Engineer: The target is the transcriptional regulator MraZ from Gemmatimonadota.

Target sequence: MDDKGRVSLPAAFRKEAGGERFILVQWEKPYLTLFPEDVWSEVQERLLEFRRKEPAAGNYVREITANAVEVSPDKQGRILIPGWLQKSAFLKGTVVLSGVIDRVEIWDPERFQTAIEERAKESQRFRHQIFG

Starting binder: GNLNEELELLGLYYEQKIDGDPDDPYAIMTFESKSGEIFTVKAPAKIANILGERGSATLKEMKEAQEAFEKEANQ

This is the structural model for those sequences.
């Protein structure tokens, strides 16, 4: 097996040492999302339920689920990011892994910095509107 | 300040090279004091893993993590 595209999944983002399964998918642009398998199962159920209620969303649900890849950390705690997912998220050799409640986001560092700055501007604006 | 002051972890992310050395990742950690002051520090991944699992650190532990990162970065 090719070993290009490996990144360390820090212990803070794992429930067990080794053997744990994750689903890697592009959930939102421009980053990848790594779901623990049990979290993905719940997300997948919600996607299928939404599709039943909104048949026009069929292509959207298909694209998300078709791009989902099962990955597991190796003995060194590394996961493989397939090349086509690296390209989809604009990954160019350095990545940022950020924990978000029940999932991990994988970003190009420059795009991550931009996203943080945009979020900070929105938070400051809302804080001002609320408090004054 | 009070080195025993407890800080709450607000954010944790790791930066690394794809196909890099397993010891290359470092973390950026954001902490908040009880008075609302925000601290952002870089830390070696192994220290950040410990603090991340706990969700908090004393001011002393935060400063030590930053010092550990700076020591490694100068090598």
């Amino acid at each position: 097996m090719d070993d290009k595209g490996r990144v360390s999944l820090p212990a803070a983002f794992r429930k067990e040492a080794g053997g744990e399964r994750f689903i890697l998918v592009q959930w939102e642009k421009p980053y990848l999302t790594l779901f623990p398998e049990d979290v993905w199962s719940e997300v997948q159920e919600r996607l299928l339920e939404f599709r039943r209620k909104e048949p026009a969303a069929g292509n959207y649900v298909r694209e998300i689920t078709a791009n989902a890849v099962e990955v597991s950390p190796d003995k060194q705690g590394r996961i493989l990011i397939p090349g086509w997912l690296q390209k989809s998220a604009f990954l160019k050799g350095t990545v940022v892994l950020s924990g978000v409640i029940d999932r991990v986001e994988i970003w190009d560092p420059e795009r991550f910095q931009t996203a943080i700055e945009e979020r900070a501007k929105e938070s400051q604006r809302f804080r001002h509107q609320i408090f004054g | 300040g009070n080195l025993n002051e407890e800080l709450e972890l607000l954010g944790l992310y790791y930066e690394q090279k794809i196909d890099g050395d397993p010891d290359d990742p470092y973390a950026i950690m954001t902490f908040e004091s009880k008075s609302g002051e925000i601290f952002t520090v870089k830390a070696p991944a192994k220290i950040a893993n410990i603090l991340g699992e706990r969700g908090s650190a004393t001011l002393k532990e935060m400063k030590e993590a930053q010092e550990a990162f700076e020591k490694e970065a100068n090598q």

All structures and binding effects discussed here are computed predictions rather than measurements.

What does Y14F do in the binder's first strand?

Analyst: Predicted binding is far weaker. Binder Tyr14 rests against target Pro10 and Phe13, and its backbone hydrogen-bonds to that of target Leu97. Phenylalanine keeps the ring and drops only the hydroxyl, yet this candidate cannot be placed reliably on the target. The old contacts don't explain so large a loss.

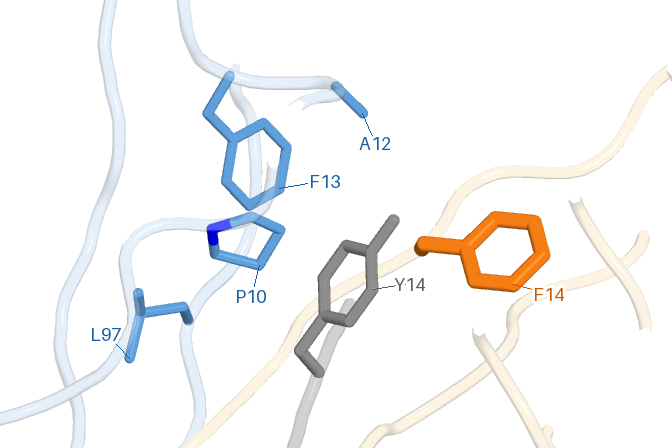
Y14F laid onto the earlier design's pose, with the old side chain gray, the new one orange, and target Pro10, Phe13 and Leu97 blue. These views use one predicted model apiece and draw its polar contacts as dashes; the discussion ignores those that don't recur across predictions.

Engineer: And Y13Q, next door on that strand?

Analyst: It is predicted to bind more tightly and becomes the incumbent, the design that further substitutions build on. Binder Tyr13 lies across target Val96, Ser98, Phe112 and Ile116, and glutamine keeps all but Ile116. Binder Leu12 also gains contact with target Phe13, while binder Asp19 shifts its packing from target Lys4 to Asp3. A slimmer, flexible side chain may let the strand settle better.

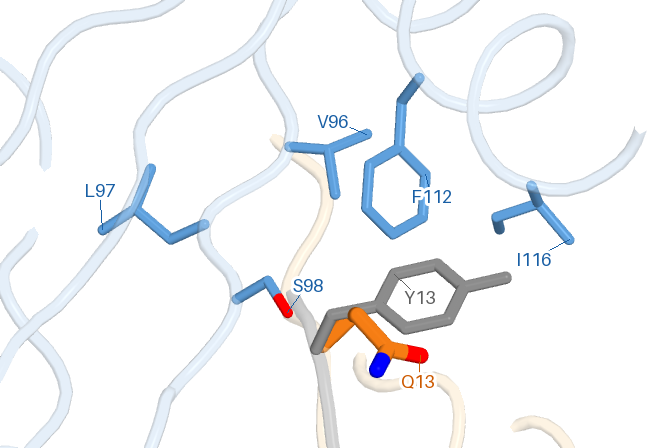
Y13Q beside target Val96, Ser98, Phe112 and Ile116.

Engineer: How does Y14F fare with Gln13 in place?

Analyst: It is a far poorer predicted binder than the incumbent. Tyrosine's contacts with target Pro10, Phe13 and Leu97 give way to an uncertain binding arrangement, again without an evident cause. Tyr14 stays.

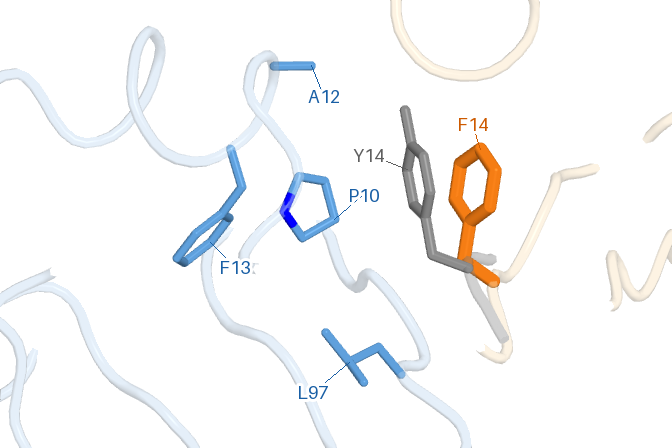
Y14F near target Pro10, Ala12, Phe13 and Leu97.

Engineer: What about E15Y, further along the strand?

Analyst: Predicted binding is about the same, so the incumbent stands. Binder Glu15 touches target Thr94 and Val96, whereas tyrosine keeps only Val96. Binder Glu53 gains target Ala11 and Ala12, but the binder's Ile18 and Asp19 lose packing against target Gly93, Asp3 and Gly5 while picking up Lys4. These changes may cancel out.

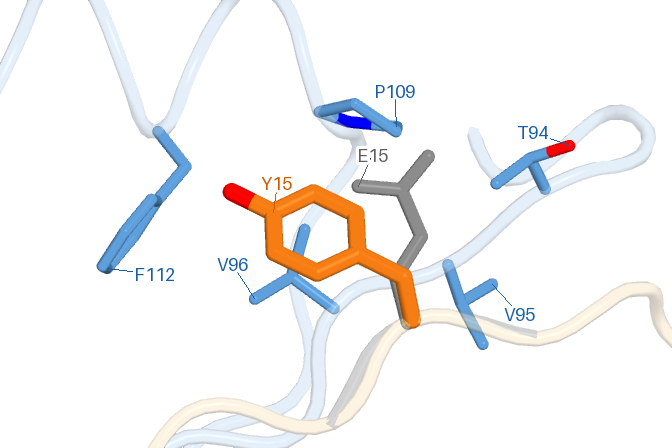
E15Y with target Thr94, Val95 and Val96.

Engineer: What happens with L12R+Y14W+Q16Y+E53N?

Analyst: That candidate underperforms badly in silico, with no dependable complex. In the incumbent, binder Leu12 and Tyr14 both meet target Phe13, and Gln16 lies against target Val7 and Ser8, hydrogen-bonding to the Ser8 backbone. Binder Glu53, in the first helix, only grazes target Ala11 and Ala12. A new charge and bulkier rings could disrupt the strand's fit, but no single substitution can be blamed.

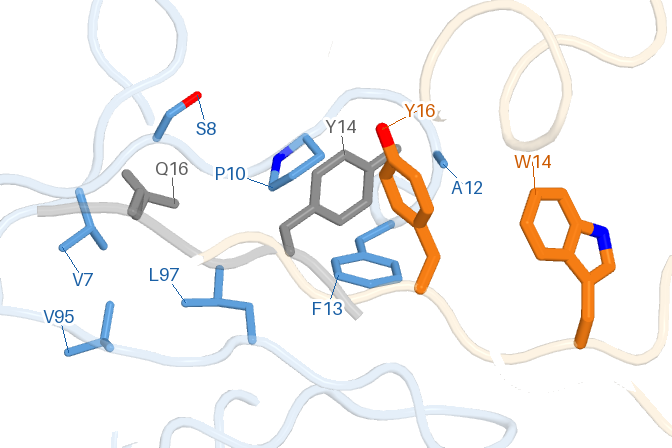
Q16Y and Y14W laid onto the earlier design's pose, near target Val7, Ser8, Pro10 and Phe13.

Engineer: And D19E, in the loop after the strand?

Analyst: Predicted binding is much weaker. Binder Asp19 nestles against target Asp3 and Gly5 and hydrogen-bonds to the backbone of Lys4, Gly5 and Arg6. Glutamate has the same charge, yet yields no trustworthy placement. Its extra methylene probably carries the carboxylate past the spot where this target loop can hold it.

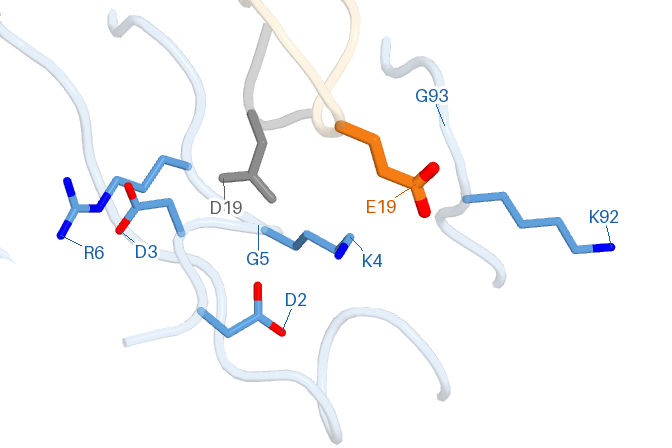
D19E beside target Asp3, Lys4, Gly5 and Arg6.

Engineer: Back on the strand, what does L12A do?

Analyst: It is predicted to bind more weakly. Binder Leu12 packs against target Phe13, while alanine only skims Phe13, Leu97, Ser98 and Gly99. Binder Asp19 gains contact with target Lys4, but that apparently cannot make up for the lost hydrophobic cover on the aromatic ring.

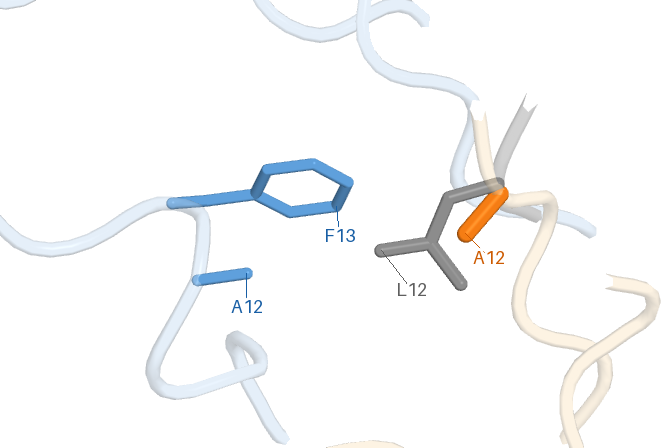
L12A next to target Ala12 and Phe13.

Engineer: How about D19L?

Analyst: This is a much poorer predicted binder, and its position on the target is unresolved. Leucine branches much as aspartate does, but its side chain cannot accept hydrogen bonds from the backbone of target Lys4, Gly5 and Arg6. Shape alone seems insufficient here.

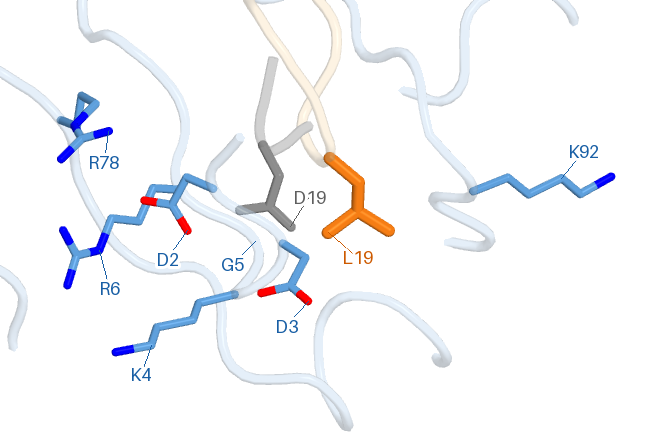
D19L near target Asp3, Lys4, Gly5 and Arg6.

Engineer: And D19G?

Analyst: Predicted binding is weaker, though the drop is smaller than with glutamate or leucine. Glycine keeps the main-chain hydrogen bond to target Arg6 and loses aspartate's other contacts, while binder Pro22 comes against target Arg78. An empty site may be easier to tolerate than an ill-fitting side chain.

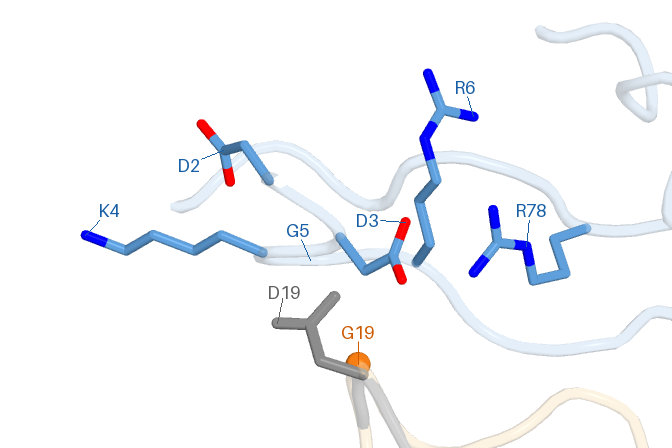
D19G with target Lys4, Gly5, Arg6 and Arg78.

Engineer: What does D19K give?

Analyst: It underperforms by a wide margin in silico, and no clear binding mode emerges. Although target Asp3 is nearby, a long, positive lysine is presumably a poor partner for the backbone NH groups that suit aspartate. The incumbent keeps Asp19.

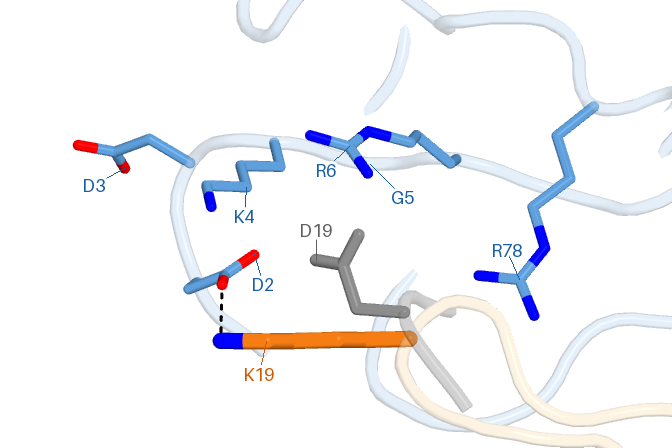
D19K beside target Asp2, Asp3, Lys4, Gly5 and Arg6.

Engineer: What about L12Y+Q16H+I18Y+G20W, spanning the strand and loop?

Analyst: It is predicted to bind far more weakly. Binder Ile18 normally fits among target Gly5, Val7, Gly93 and Val95, and the backbone of binder Gly20 hydrogen-bonds to target Arg78. Both now carry large rings, and the side chains facing target Phe13 and Ser8 change too. Crowding is plausible, but the complex is too uncertain to show it, and the effects cannot be separated.

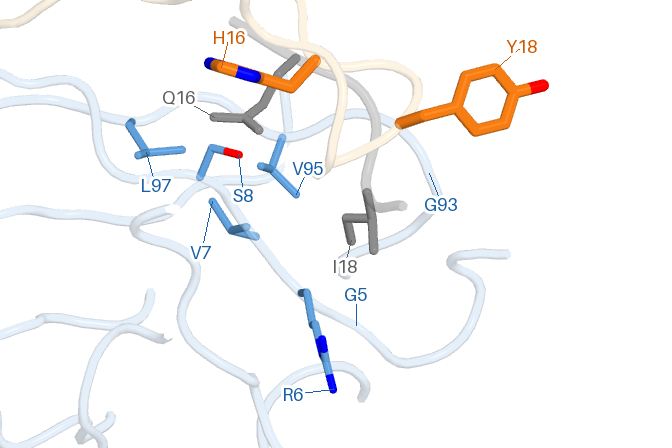
Q16H and I18Y among target Gly5, Val7, Ser8, Gly93 and Val95.

Engineer: How does Q13L+Y14V+K17N+N49V compare?

Analyst: Predicted binding is far weaker, with no credible placement. Binder Gln13, facing target Val96, Ser98 and Phe112, loses its amide, as does helix residue Asn49 beside target Ala11. Binder Lys17 makes only glancing contact to begin with. Valine at 14 removes the ring against target Pro10 and Phe13, a possible cause that this candidate does not isolate.

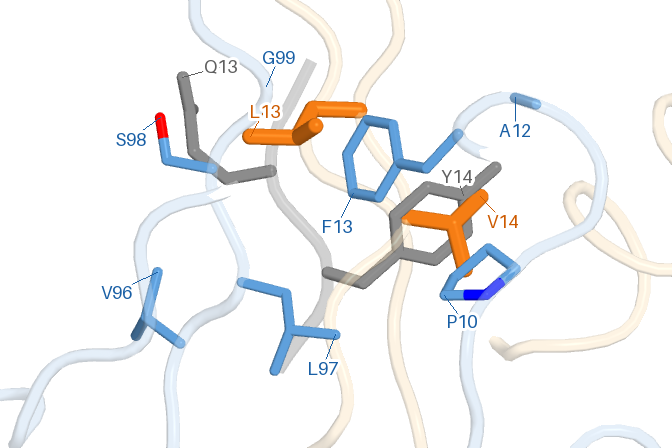
Y14V and Q13L laid onto the earlier design's pose, with target Pro10, Phe13, Val96 and Ser98.

Engineer: And D21M, in the binder's loop?

Analyst: It is a far poorer predicted binder. Binder Asp21 only brushes target Arg78, and methionine finds no lasting contact. Binder Glu15 loses target Val96, and Asp19 trades packing on target Gly5 for Lys4. Losing an attraction to the arginine or altering the loop's shape might matter, but these modest changes don't account for the size of the drop.

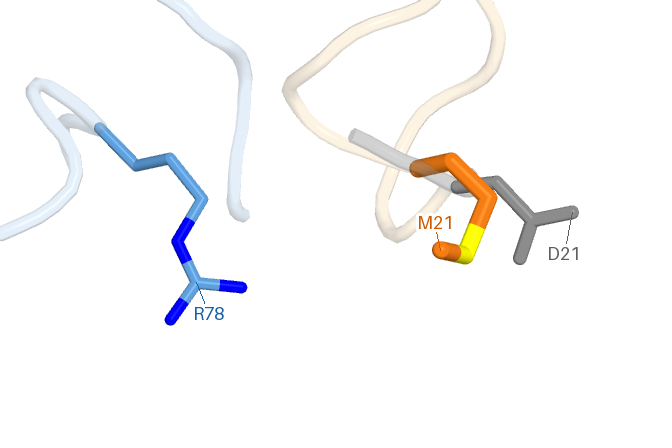
D21M near target Arg78.

Engineer: What comes of Y14F+E15V+D19G+N49S?

Analyst: It underperforms the incumbent heavily in silico. Binder Phe14 keeps tyrosine's contacts and adds target Ala12, while Val15 only lightly meets target Thr94, Val95 and Val96. Binder Ser49 contacts target Ala12 instead of Ala11. Gly19 retains just the main-chain bond to target Arg6, with binder Pro22 again reaching target Arg78. D19G is unfavorable alone and likely contributes, though it need not explain the whole loss.

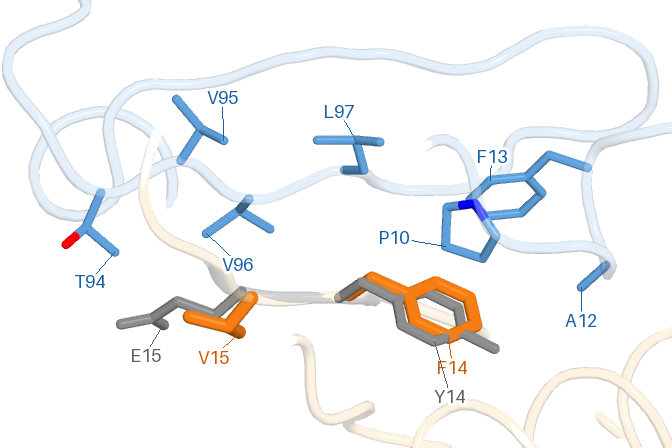
Y14F and E15V with target Pro10, Ala12, Phe13, Thr94 and Val96.

Engineer: What does G52A do in the first helix?

Analyst: Predicted binding is stronger, and the new incumbent carries Y13Q+G52A. Alanine, like glycine, makes only faint contact with target Ala12, and binder Asp19 shifts its packing from target Asp3 to Lys4. The contacts explain little. Alanine favors a helix more than glycine does, so it may steady the binder's own fold.

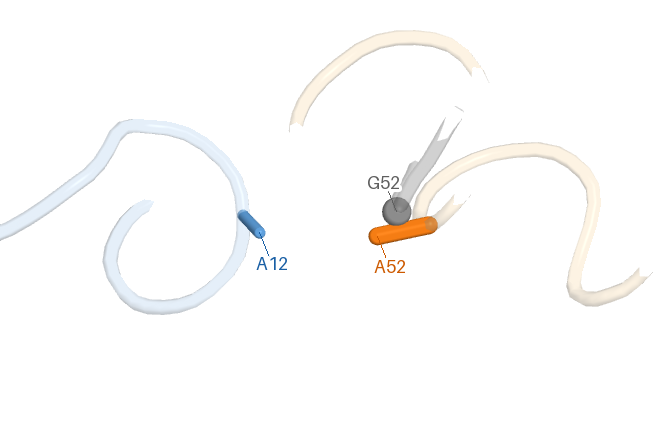
G52A beside target Ala12.

Engineer: And Y14F+E15I+P25I+E72M?

Analyst: This candidate is predicted to bind more tightly, and all four substitutions pass into the incumbent. Binder Phe14 holds target Pro10 and Phe13, keeps the backbone bond to Leu97, and adds Ala12. Binder Ile15 sits more lightly on target Thr94 and Val96 than glutamate does. Loop position 25 grazes target Ser8 before and after, and position 72, in the second helix, has no persistent target contact either way.

Isoleucine's preference for strands might help, but no substitution can take the credit alone. Given the earlier Y14F candidates, phenylalanine's effect appears to depend on the surrounding sequence.

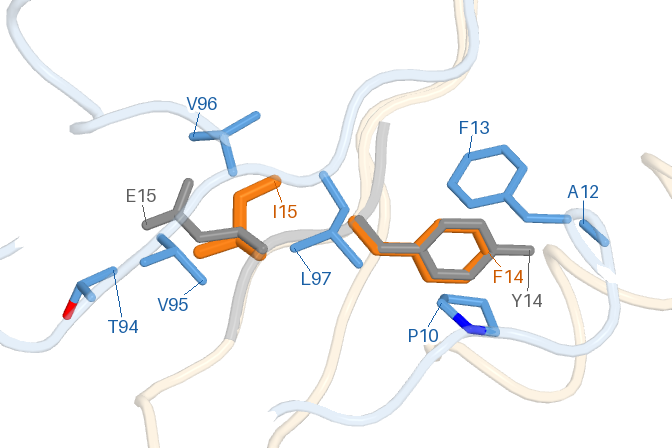
Y14F and E15I with target Pro10, Ala12, Phe13, Thr94 and Val96.

Engineer: How does L12Q+F14Y+Q16F+D19L fare?

Analyst: Predicted binding is much weaker, and the complex is poorly defined. The candidate puts a polar residue by target Phe13 and removes the side chains that hydrogen-bond to the target backbone at Ser8 and from Lys4 to Arg6. Tyrosine at 14 serves in earlier incumbents, whereas D19L is very damaging alone, making it a likely contributor.

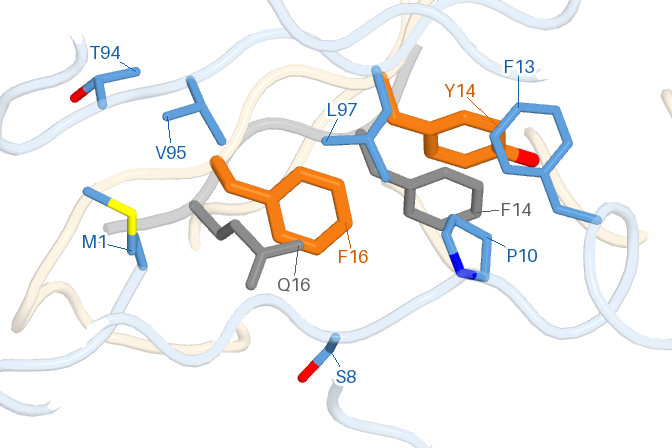
Q16F and F14Y near target Ser8, Pro10, Phe13, Val95 and Leu97.

Engineer: What about F14L?

Analyst: It is a much poorer predicted binder, with no reliable fit to the target. Leucine remains hydrophobic, but probably cannot replace the broad, flat ring that binder Phe14 sets against target Pro10, Ala12 and Phe13.

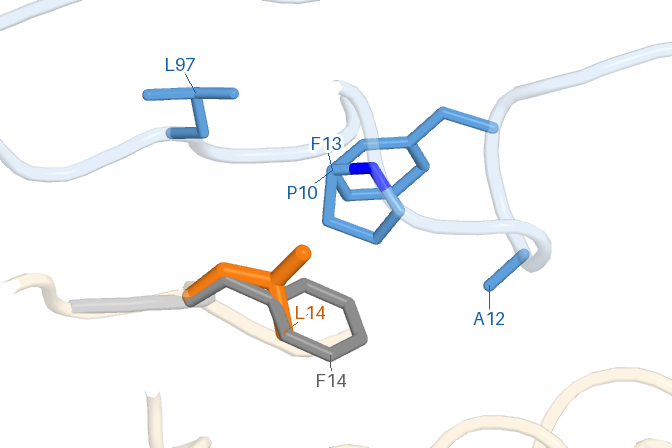
F14L laid onto the earlier design's pose, beside target Pro10, Ala12, Phe13 and Leu97.

Engineer: Which design is best overall?

Analyst: The incumbent carrying Y13Q+Y14F+E15I+P25I+G52A+E72M. It is predicted to bind far more tightly than the start, and its interface is modelled with confidence.

Final binder: GNLNEELELLGLQFIQKIDGDPDDIYAIMTFESKSGEIFTVKAPAKIANILAERGSATLKEMKEAQEAFEKMANQ

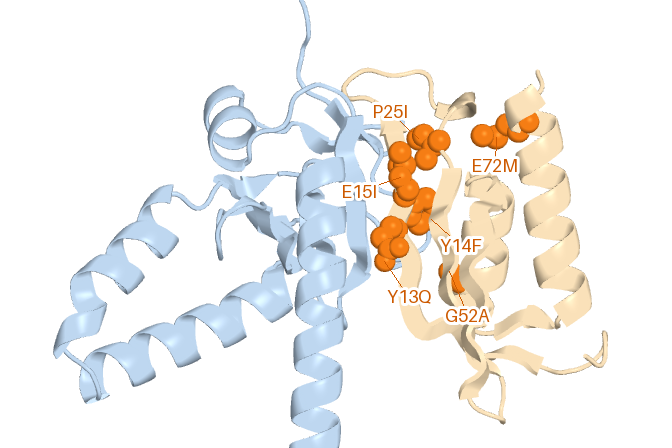
The whole final complex, with the target pale blue, the binder pale orange, and side chains that differ from the start as orange spheres.

Engineer: What does this target want from a binder?

Analyst: The predictions favor a strand and adjoining loop whose backbone pairs with the target's: binder positions 12, 14, 16, 18 and 19 bond to target Gly99, Leu97, Val95, Gly93 and Arg6, respectively.

Along that stretch, they favor leucine over alanine at 12 to cover target Phe13, and glutamine over tyrosine at 13. Position 14 suits an aromatic ring against target Pro10 and Phe13, with tyrosine or phenylalanine depending on the rest of the sequence. The clearest preference is aspartate at 19, whose short carboxylate appears to fit the target backbone from Lys4 to Arg6.

The best design also keeps polar Gln16 by target Ser8, hydrophobic Ile18 by target Val7 and Val95, and Asn49 by target Ala11 and Ala12, although these positions change only in combinations. At the edge of the interface, binder Asp21 and Ala52 are favored despite little contact.

The predictions argue against lengthening, removing or making nonpolar the side chain at 19, replacing the ring at 14 with an aliphatic group, and adding several bulky residues to the strand and loop at once.